# Fitting a minibinder to a hemerythrin-like domain

The surface covered by this binder was a mostly helical patch of a hemerythrin-like domain-containing protein, lined with glutamates and aspartates and interrupted by histidines, a few small residues and an arginine. The binder was a 64-residue minibinder that met it with two helices. Every structure and binding effect described here was computed, and none was measured.

Target sequence: MSSANSDVVALILQDHRRMEELLRTMRNAEADRAGALAEFADLLVAHGEAEEEKVYPDLARREPVDEEDVEHGVHEHQEGNEALLALLEVSDTSSDRWDEKLEDLVSAVTHHLDEEERTLLNDAREHVPDARRAELAEAFTAARAAHLSAGCGTPDSVREIVAKGRREG

Starting binder: QSYAYKKYLKAVRKLIKSRELLAAVLASGDDSPASQKLIRKLERRIRRSKRDIVDFYAQWEAQQ

Each variant was made from the best design so far, called the baseline, and compared with it. Substitutions always refer to the binder.

## The acidic edge and the start of helix 1

The first substitution was R45K, on helix 2, where the arginine lay against target E68 and formed a salt bridge with it. Judged against the starting design, R45K conferred essentially no change in predicted binding. The lysine held no steady contact, but binder K41 picked up a salt bridge to E68, which may have compensated. The baseline kept R45.

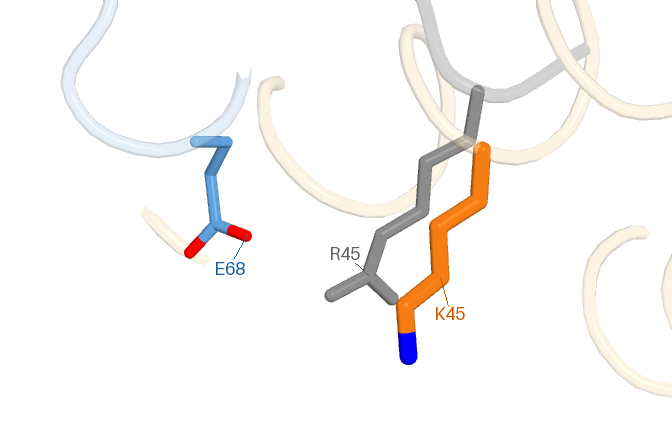
R45K beside target E68, with the old side chain in gray, the new one in orange and target residues in blue. These views use one predicted model apiece and draw its polar contacts as dashes; the discussion ignores those that don't recur across predictions.

Y3F removed the hydroxyl from a helix 1 tyrosine that hydrogen-bonded to target E79 and packed against E79, D104, S107 and A108. According to the prediction, it made the binder better at holding the target, and F3 was carried forward. Phenylalanine preserved the packing and a backbone hydrogen bond to target D104, although the bond to E79 was gone and binder K41 no longer rested on target E68. The ring was probably what mattered, since a partly buried hydroxyl does not always repay the cost of leaving water.

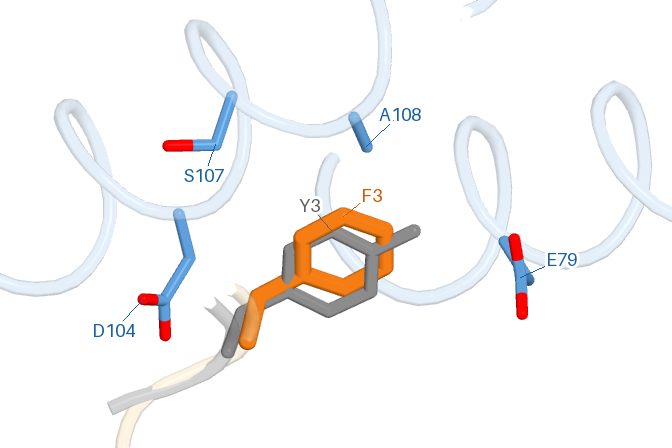
Y3F among target E79, D104, S107 and A108.

## The middle of helix 2

K37N+R51Q+F56Y changed three helix 2 residues. K37 had no steady partner, R51 formed a salt bridge with target E115 while sitting near the like charge of target R118, and F56 leaned on target H111. Against the baseline, this variant lost on predicted affinity. It could not be placed on the target reliably, so no new contacts could be read. Losing the salt bridge was one plausible cause.

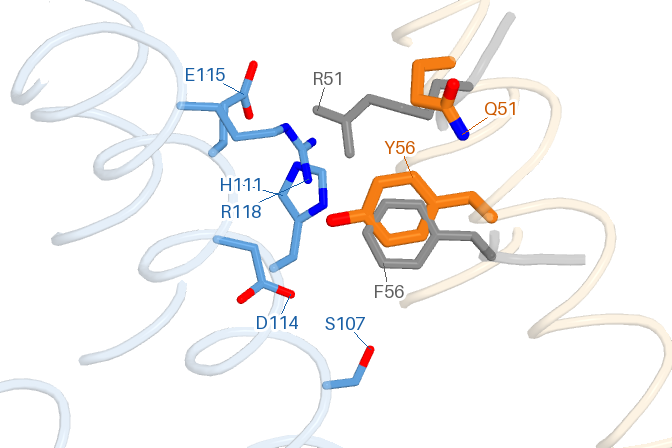
F56Y and R51Q with target S107, H111, D114, E115 and R118.

R51A alone cut that same arginine, the partner of target E115, back to a methyl group. In the model, it greatly weakened binding and left no trustworthy bound arrangement. This suggested that the baseline needed a side chain at position 51 able to reach the target, though not necessarily an arginine.

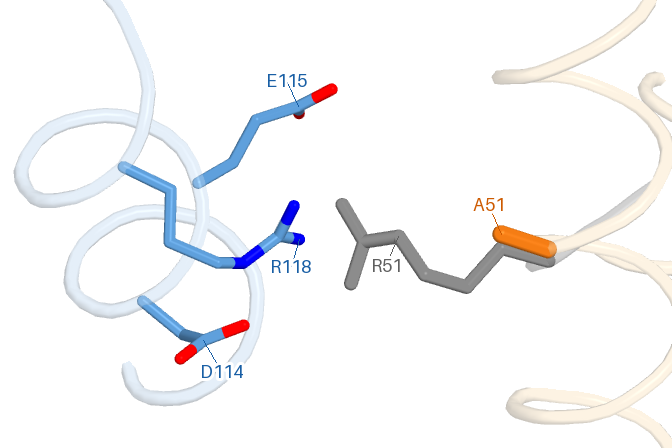
R51A opposite target D114, E115 and R118.

R44K+R48E+R51H replaced three salt-bridging arginines: R44 paired with target D66, R48 with D69 and E115, and R51 with E115. Binder R48 also lay against target H72. One would expect this variant to bind far more weakly than the baseline. Its position on the target was uncertain. A glutamate facing target carboxylates would probably be repelled, but the simultaneous loss of R51 could also have accounted for the drop.

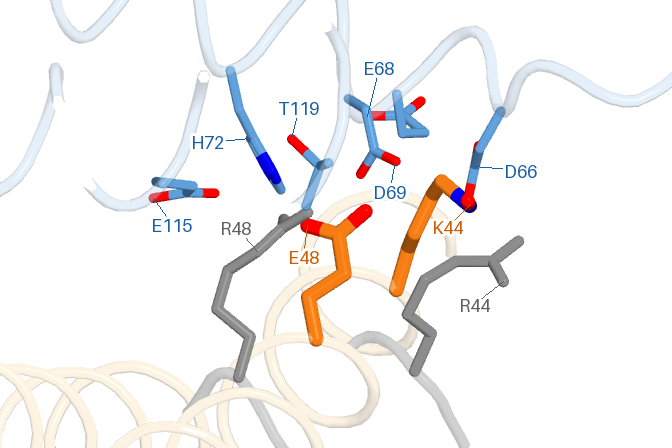
R48E and R44K with target D66, E68, D69, H72, E115 and T119.

D55W replaced an aspartate that had hydrogen-bonded to target H111 in the starting design but had no steady contact in the baseline. It conferred improved predicted binding and was kept. The tryptophan settled against target T110 and H111. Its broad indole ring likely covered surface that aspartate could not, and removing a negative charge near an acidic target may also have helped.

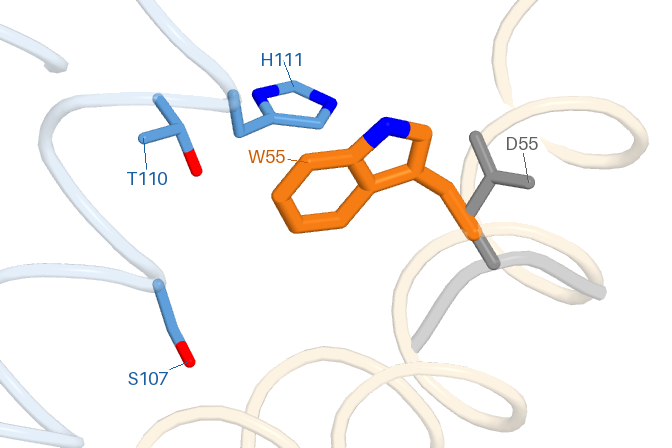
D55W next to target S107, T110 and H111.

## Along helix 2, from target D66 to R118

R44K on its own exchanged the arginine that packed and paired with D66, in a target loop. According to the prediction, the binder was about as good at holding the target as before, and R44 stayed. The lysine formed salt bridges with target D66 and D69, so either positive side chain seemed to serve here.

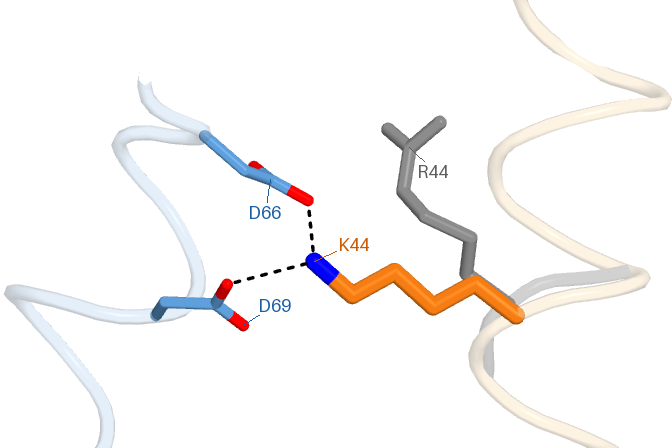
R44K facing target D66 and D69.

Y5K+E20A+R51Y altered two helix 1 residues without steady target contacts, along with R51, which by then only grazed target E115. Against the baseline, the variant roughly tied on predicted affinity and was not adopted. Y51 hydrogen-bonded to target D114 and lay against R118, while binder K7 lost its packing on target E79. Tyrosine apparently could stand in for arginine by engaging different partners.

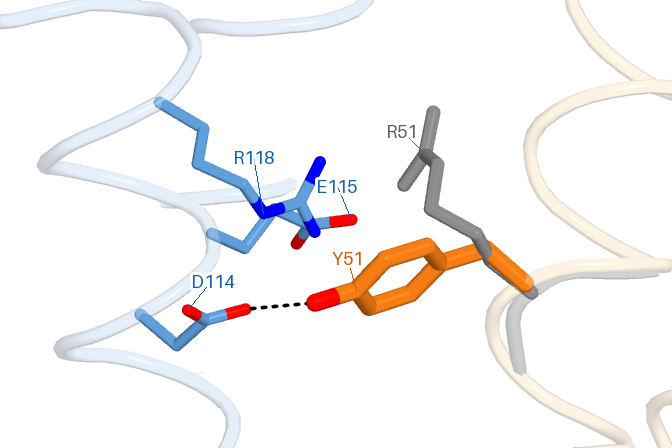
R51Y near target D114, E115 and R118.

R44K+R48Q+D52H involved the partner of target D66, the arginine bridging target D69 and E115, and an aspartate that hydrogen-bonded to target H111 despite the nearby negative charge of E115. Together, these substitutions sharply weakened modelled binding. K44 paired with D66 and D69, and H52 packed against H111 and hydrogen-bonded to E115, but Q48 only brushed the target. Because R44K alone had been neutral, suspicion fell on R48Q, D52H or the combination.

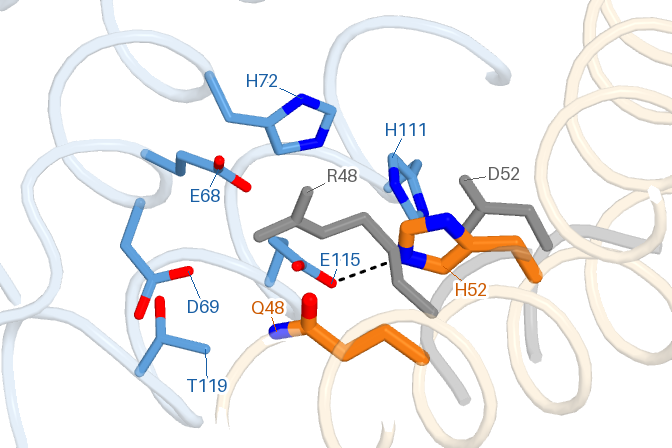
R48Q and D52H with target E68, D69, H72, H111, E115 and T119.

W55Y put a smaller aromatic side chain where tryptophan covered target T110 and H111. One would expect this variant to bind more weakly than the baseline. Tyrosine still lay on H111 and hydrogen-bonded to the target backbone at S107 and H111, but the packing against T110 disappeared. Broad coverage appeared to be worth more here than added hydrogen bonds, and W55 remained.

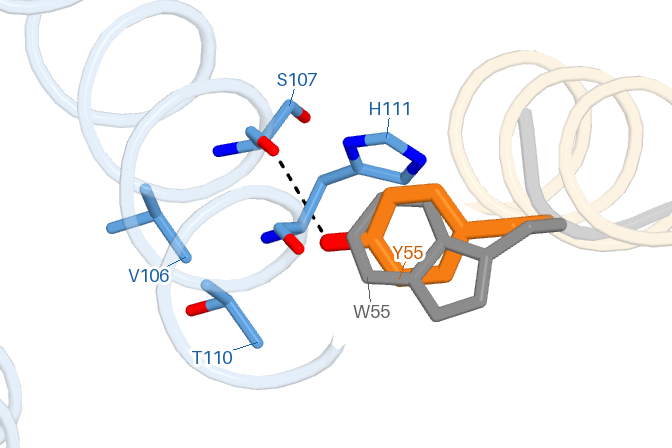
W55Y beside target V106, S107, T110 and H111.

R44K+R51Y+Q59T changed the arginine paired with target D66, the arginine grazing target E115, and a glutamine hydrogen-bonded to target S107. Judged against the baseline, it conferred much stronger predicted binding, and all three substitutions were carried forward. K44 bridged target D66 and D69, while Y51 hydrogen-bonded to target D114 and R118 and packed against the latter. T59 scarcely reached S107, and binder K7 and R48 lost their packing on target E79 and H72, respectively.

Giving R118 an aromatic, hydrogen-bonding neighbor was a plausible benefit. However, R44K and R51Y had each appeared in a tied variant and Q59T was never tried alone, so the gain could only be assigned to the set.

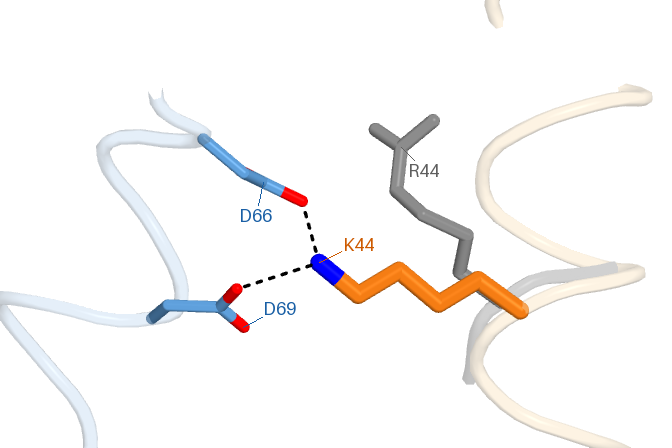
The R44K substitution of this variant, with target D66 and D69.

## The aromatic contacts and the positions around them

F3Y+Y51R+F56Y altered three binder rings: F3 on the patch around target A108, Y51 at target D114 and R118, and F56 on target H111. According to the prediction, it made the binder far worse at holding the target. Y3 and Y56 gained hydrogen bonds to target E79 and H111, respectively, and binder R48 regained its packing on target H72. R51, however, lost the tyrosine's contacts and put a positive charge beside R118. That exchange probably hurt, as may have the return to tyrosine at position 3.

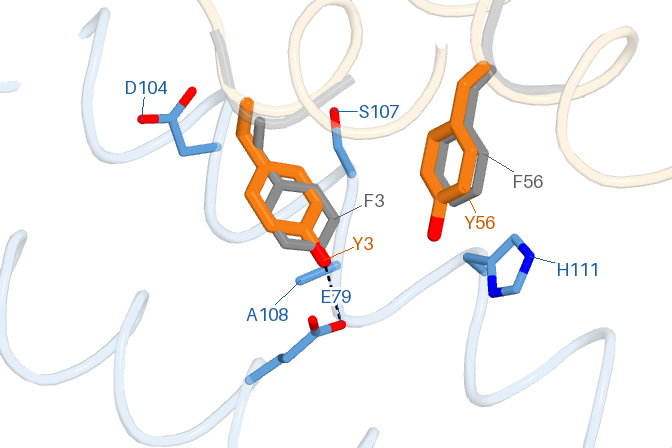
F3Y and F56Y with target E79, D104, S107, A108 and H111.

V12K added a positive charge on helix 1, at a valine with no steady target contact. The variant about tied with the baseline on predicted affinity, and V12 was retained. The lysine found no partner either, so it was presumably too remote to benefit from the target's acidic surface.

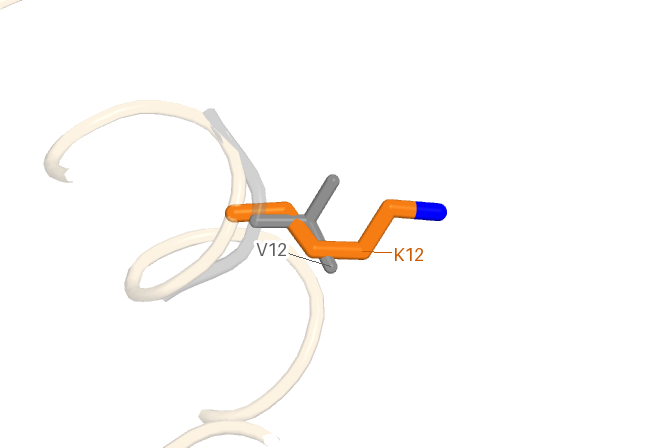
V12K, with no target residue close enough to be drawn.

K6R+I46V+R48A combined conservative changes at two residues lacking steady target contacts with removal of the arginine that bridged target D69 and E115. In the model, this set strengthened binding, and it became the baseline. None of the new side chains held a steady contact, so the contacts did not explain the gain. The salt bridges of R48 were evidently dispensable in this background, perhaps because binder K44 already engaged D69.

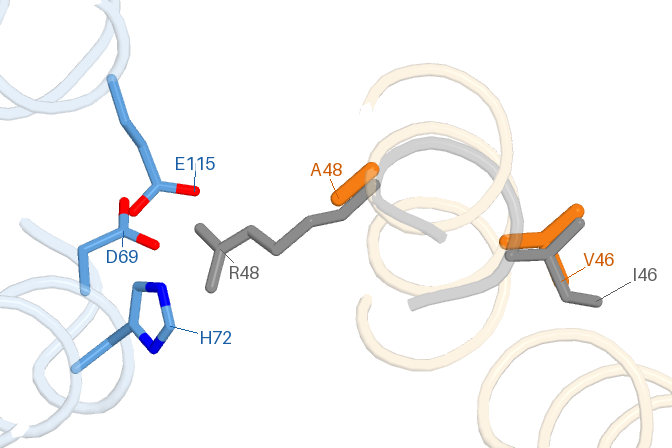
R48A and I46V with target D69, H72 and E115.

F3Y+Y51R+F56L again changed the rings facing target A108, R118 and H111, this time placing leucine at position 56. One would expect this variant to bind far more weakly than the baseline. No dependable bound structure emerged. It shared F3Y+Y51R with an earlier variant that had fared similarly, which cast suspicion on that pair without clearing F56L.

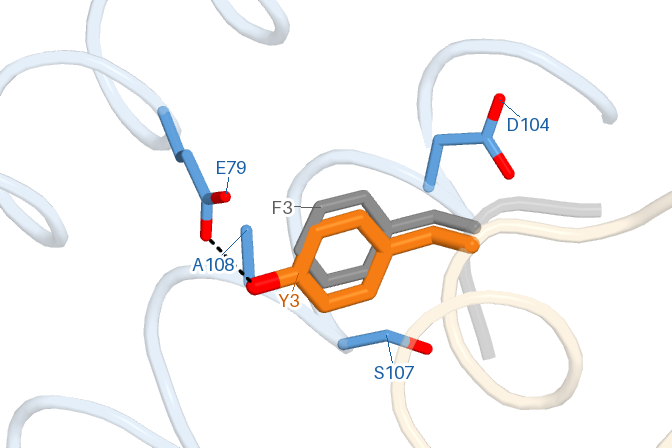
F3Y among target E79, D104, S107 and A108.

## The rim of the site and the patch around target H111

K10R+R45E+Q63R changed a helix 1 lysine that brushed target H75, the arginine paired with target E68, and a glutamine near the C-terminus that hydrogen-bonded to target S107. Judged against the baseline, it conferred greatly diminished predicted binding, and its placement on the target was unreliable. R45K had given up the E68 salt bridge harmlessly but kept the positive charge, so repulsion between binder E45 and target E68 was a reasonable guess. The two new arginines could not be ruled out.

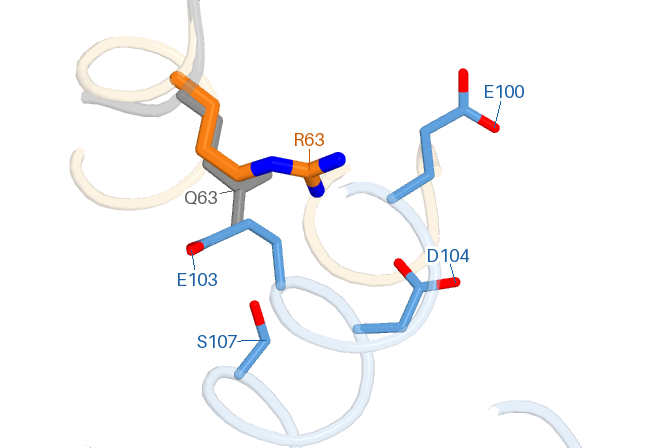
Q63R near target E100, E103, D104 and S107, with the variant laid onto the earlier design's pose.

Q1M+Y51R+F56L changed the N-terminal residue, which had no steady contact, together with the tyrosine at target D114 and R118 and the phenylalanine on target H111. According to the prediction, the binder became far worse at holding the target. R51 packed against R118, bringing like charges together, and made neither of the tyrosine's hydrogen bonds. L56 still touched H111, but binder W55 lost the packing it had by then acquired on D114. With F3 intact, this pointed more strongly at Y51R, although every variant carrying it had also changed F56.

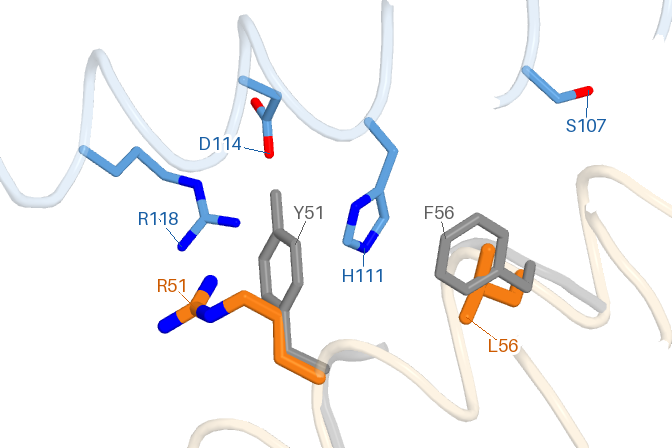
Y51R and F56L with target S107, H111, D114 and R118.

R45S+D52S+W55F shrank three side chains: R45 paired with target E68, D52 hydrogen-bonded to target H111, and W55 covered target T110, H111 and D114. Together, the substitutions greatly weakened modelled binding. S45 had no steady partner, S52 hardly reached H111, and F55 kept T110 and H111 but lost D114. Binder Y51 also lost its hydrogen bond to target R118. New contacts between binder Q63 and target E103 apparently did not make up for these losses.

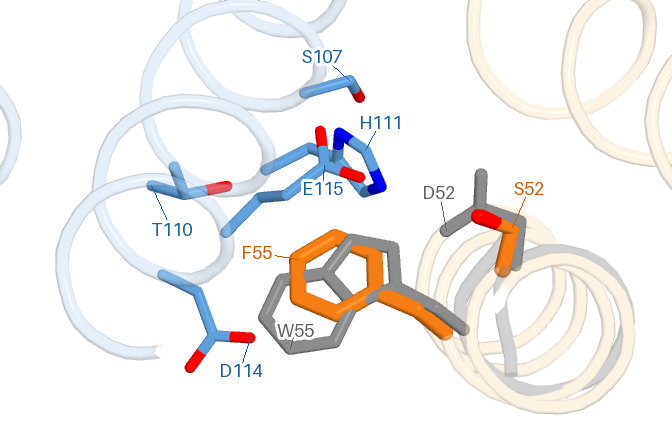
W55F and D52S with target S107, T110, H111, D114 and E115.

## The interface as a whole

The best design carried Y3F+K6R+R44K+I46V+R48A+R51Y+D55W+Q59T. It was predicted to bind far better than the starting binder, and its interface was modelled with confidence.

Final binder: QSFAYRKYLKAVRKLIKSRELLAAVLASGDDSPASQKLIRKLEKRVRASKYDIVWFYATWEAQQ

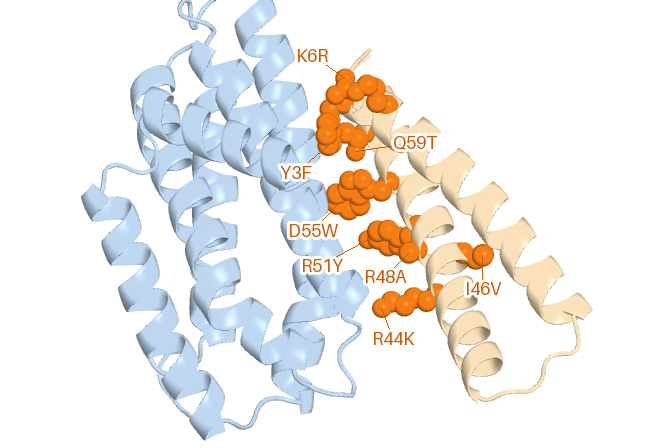
The final complex, with the target in pale blue, the binder in pale orange and side chains that differ from the start as orange spheres.

Although the target surface was acidic, the predictions favored aromatic side chains across much of it. Binder position 3 preferred phenylalanine to tyrosine against target E79, D104, S107 and A108, and position 55 did best with tryptophan across target T110, H111 and D114. At position 51, the best combination used tyrosine to engage target D114 and R118. Binder D52 and F56 completed the contacts around target H111, and every variant that changed either fared worse, though neither was tested alone.

Around these contacts, the favored design placed positive residues opposite target carboxylates: K7 at E79, K44 at D66 and D69, and R45 at E68. Binder Q63 supplied a hydrogen bond to target S107, and position 48 ultimately needed no charge. The predictions argued against smaller rings at 55, a hydroxyl at 3 and alanine at 51. Less directly, because the evidence came from combined substitutions, they also disfavored glutamate at 45 or 48 and a return to arginine at 51 beside target R118.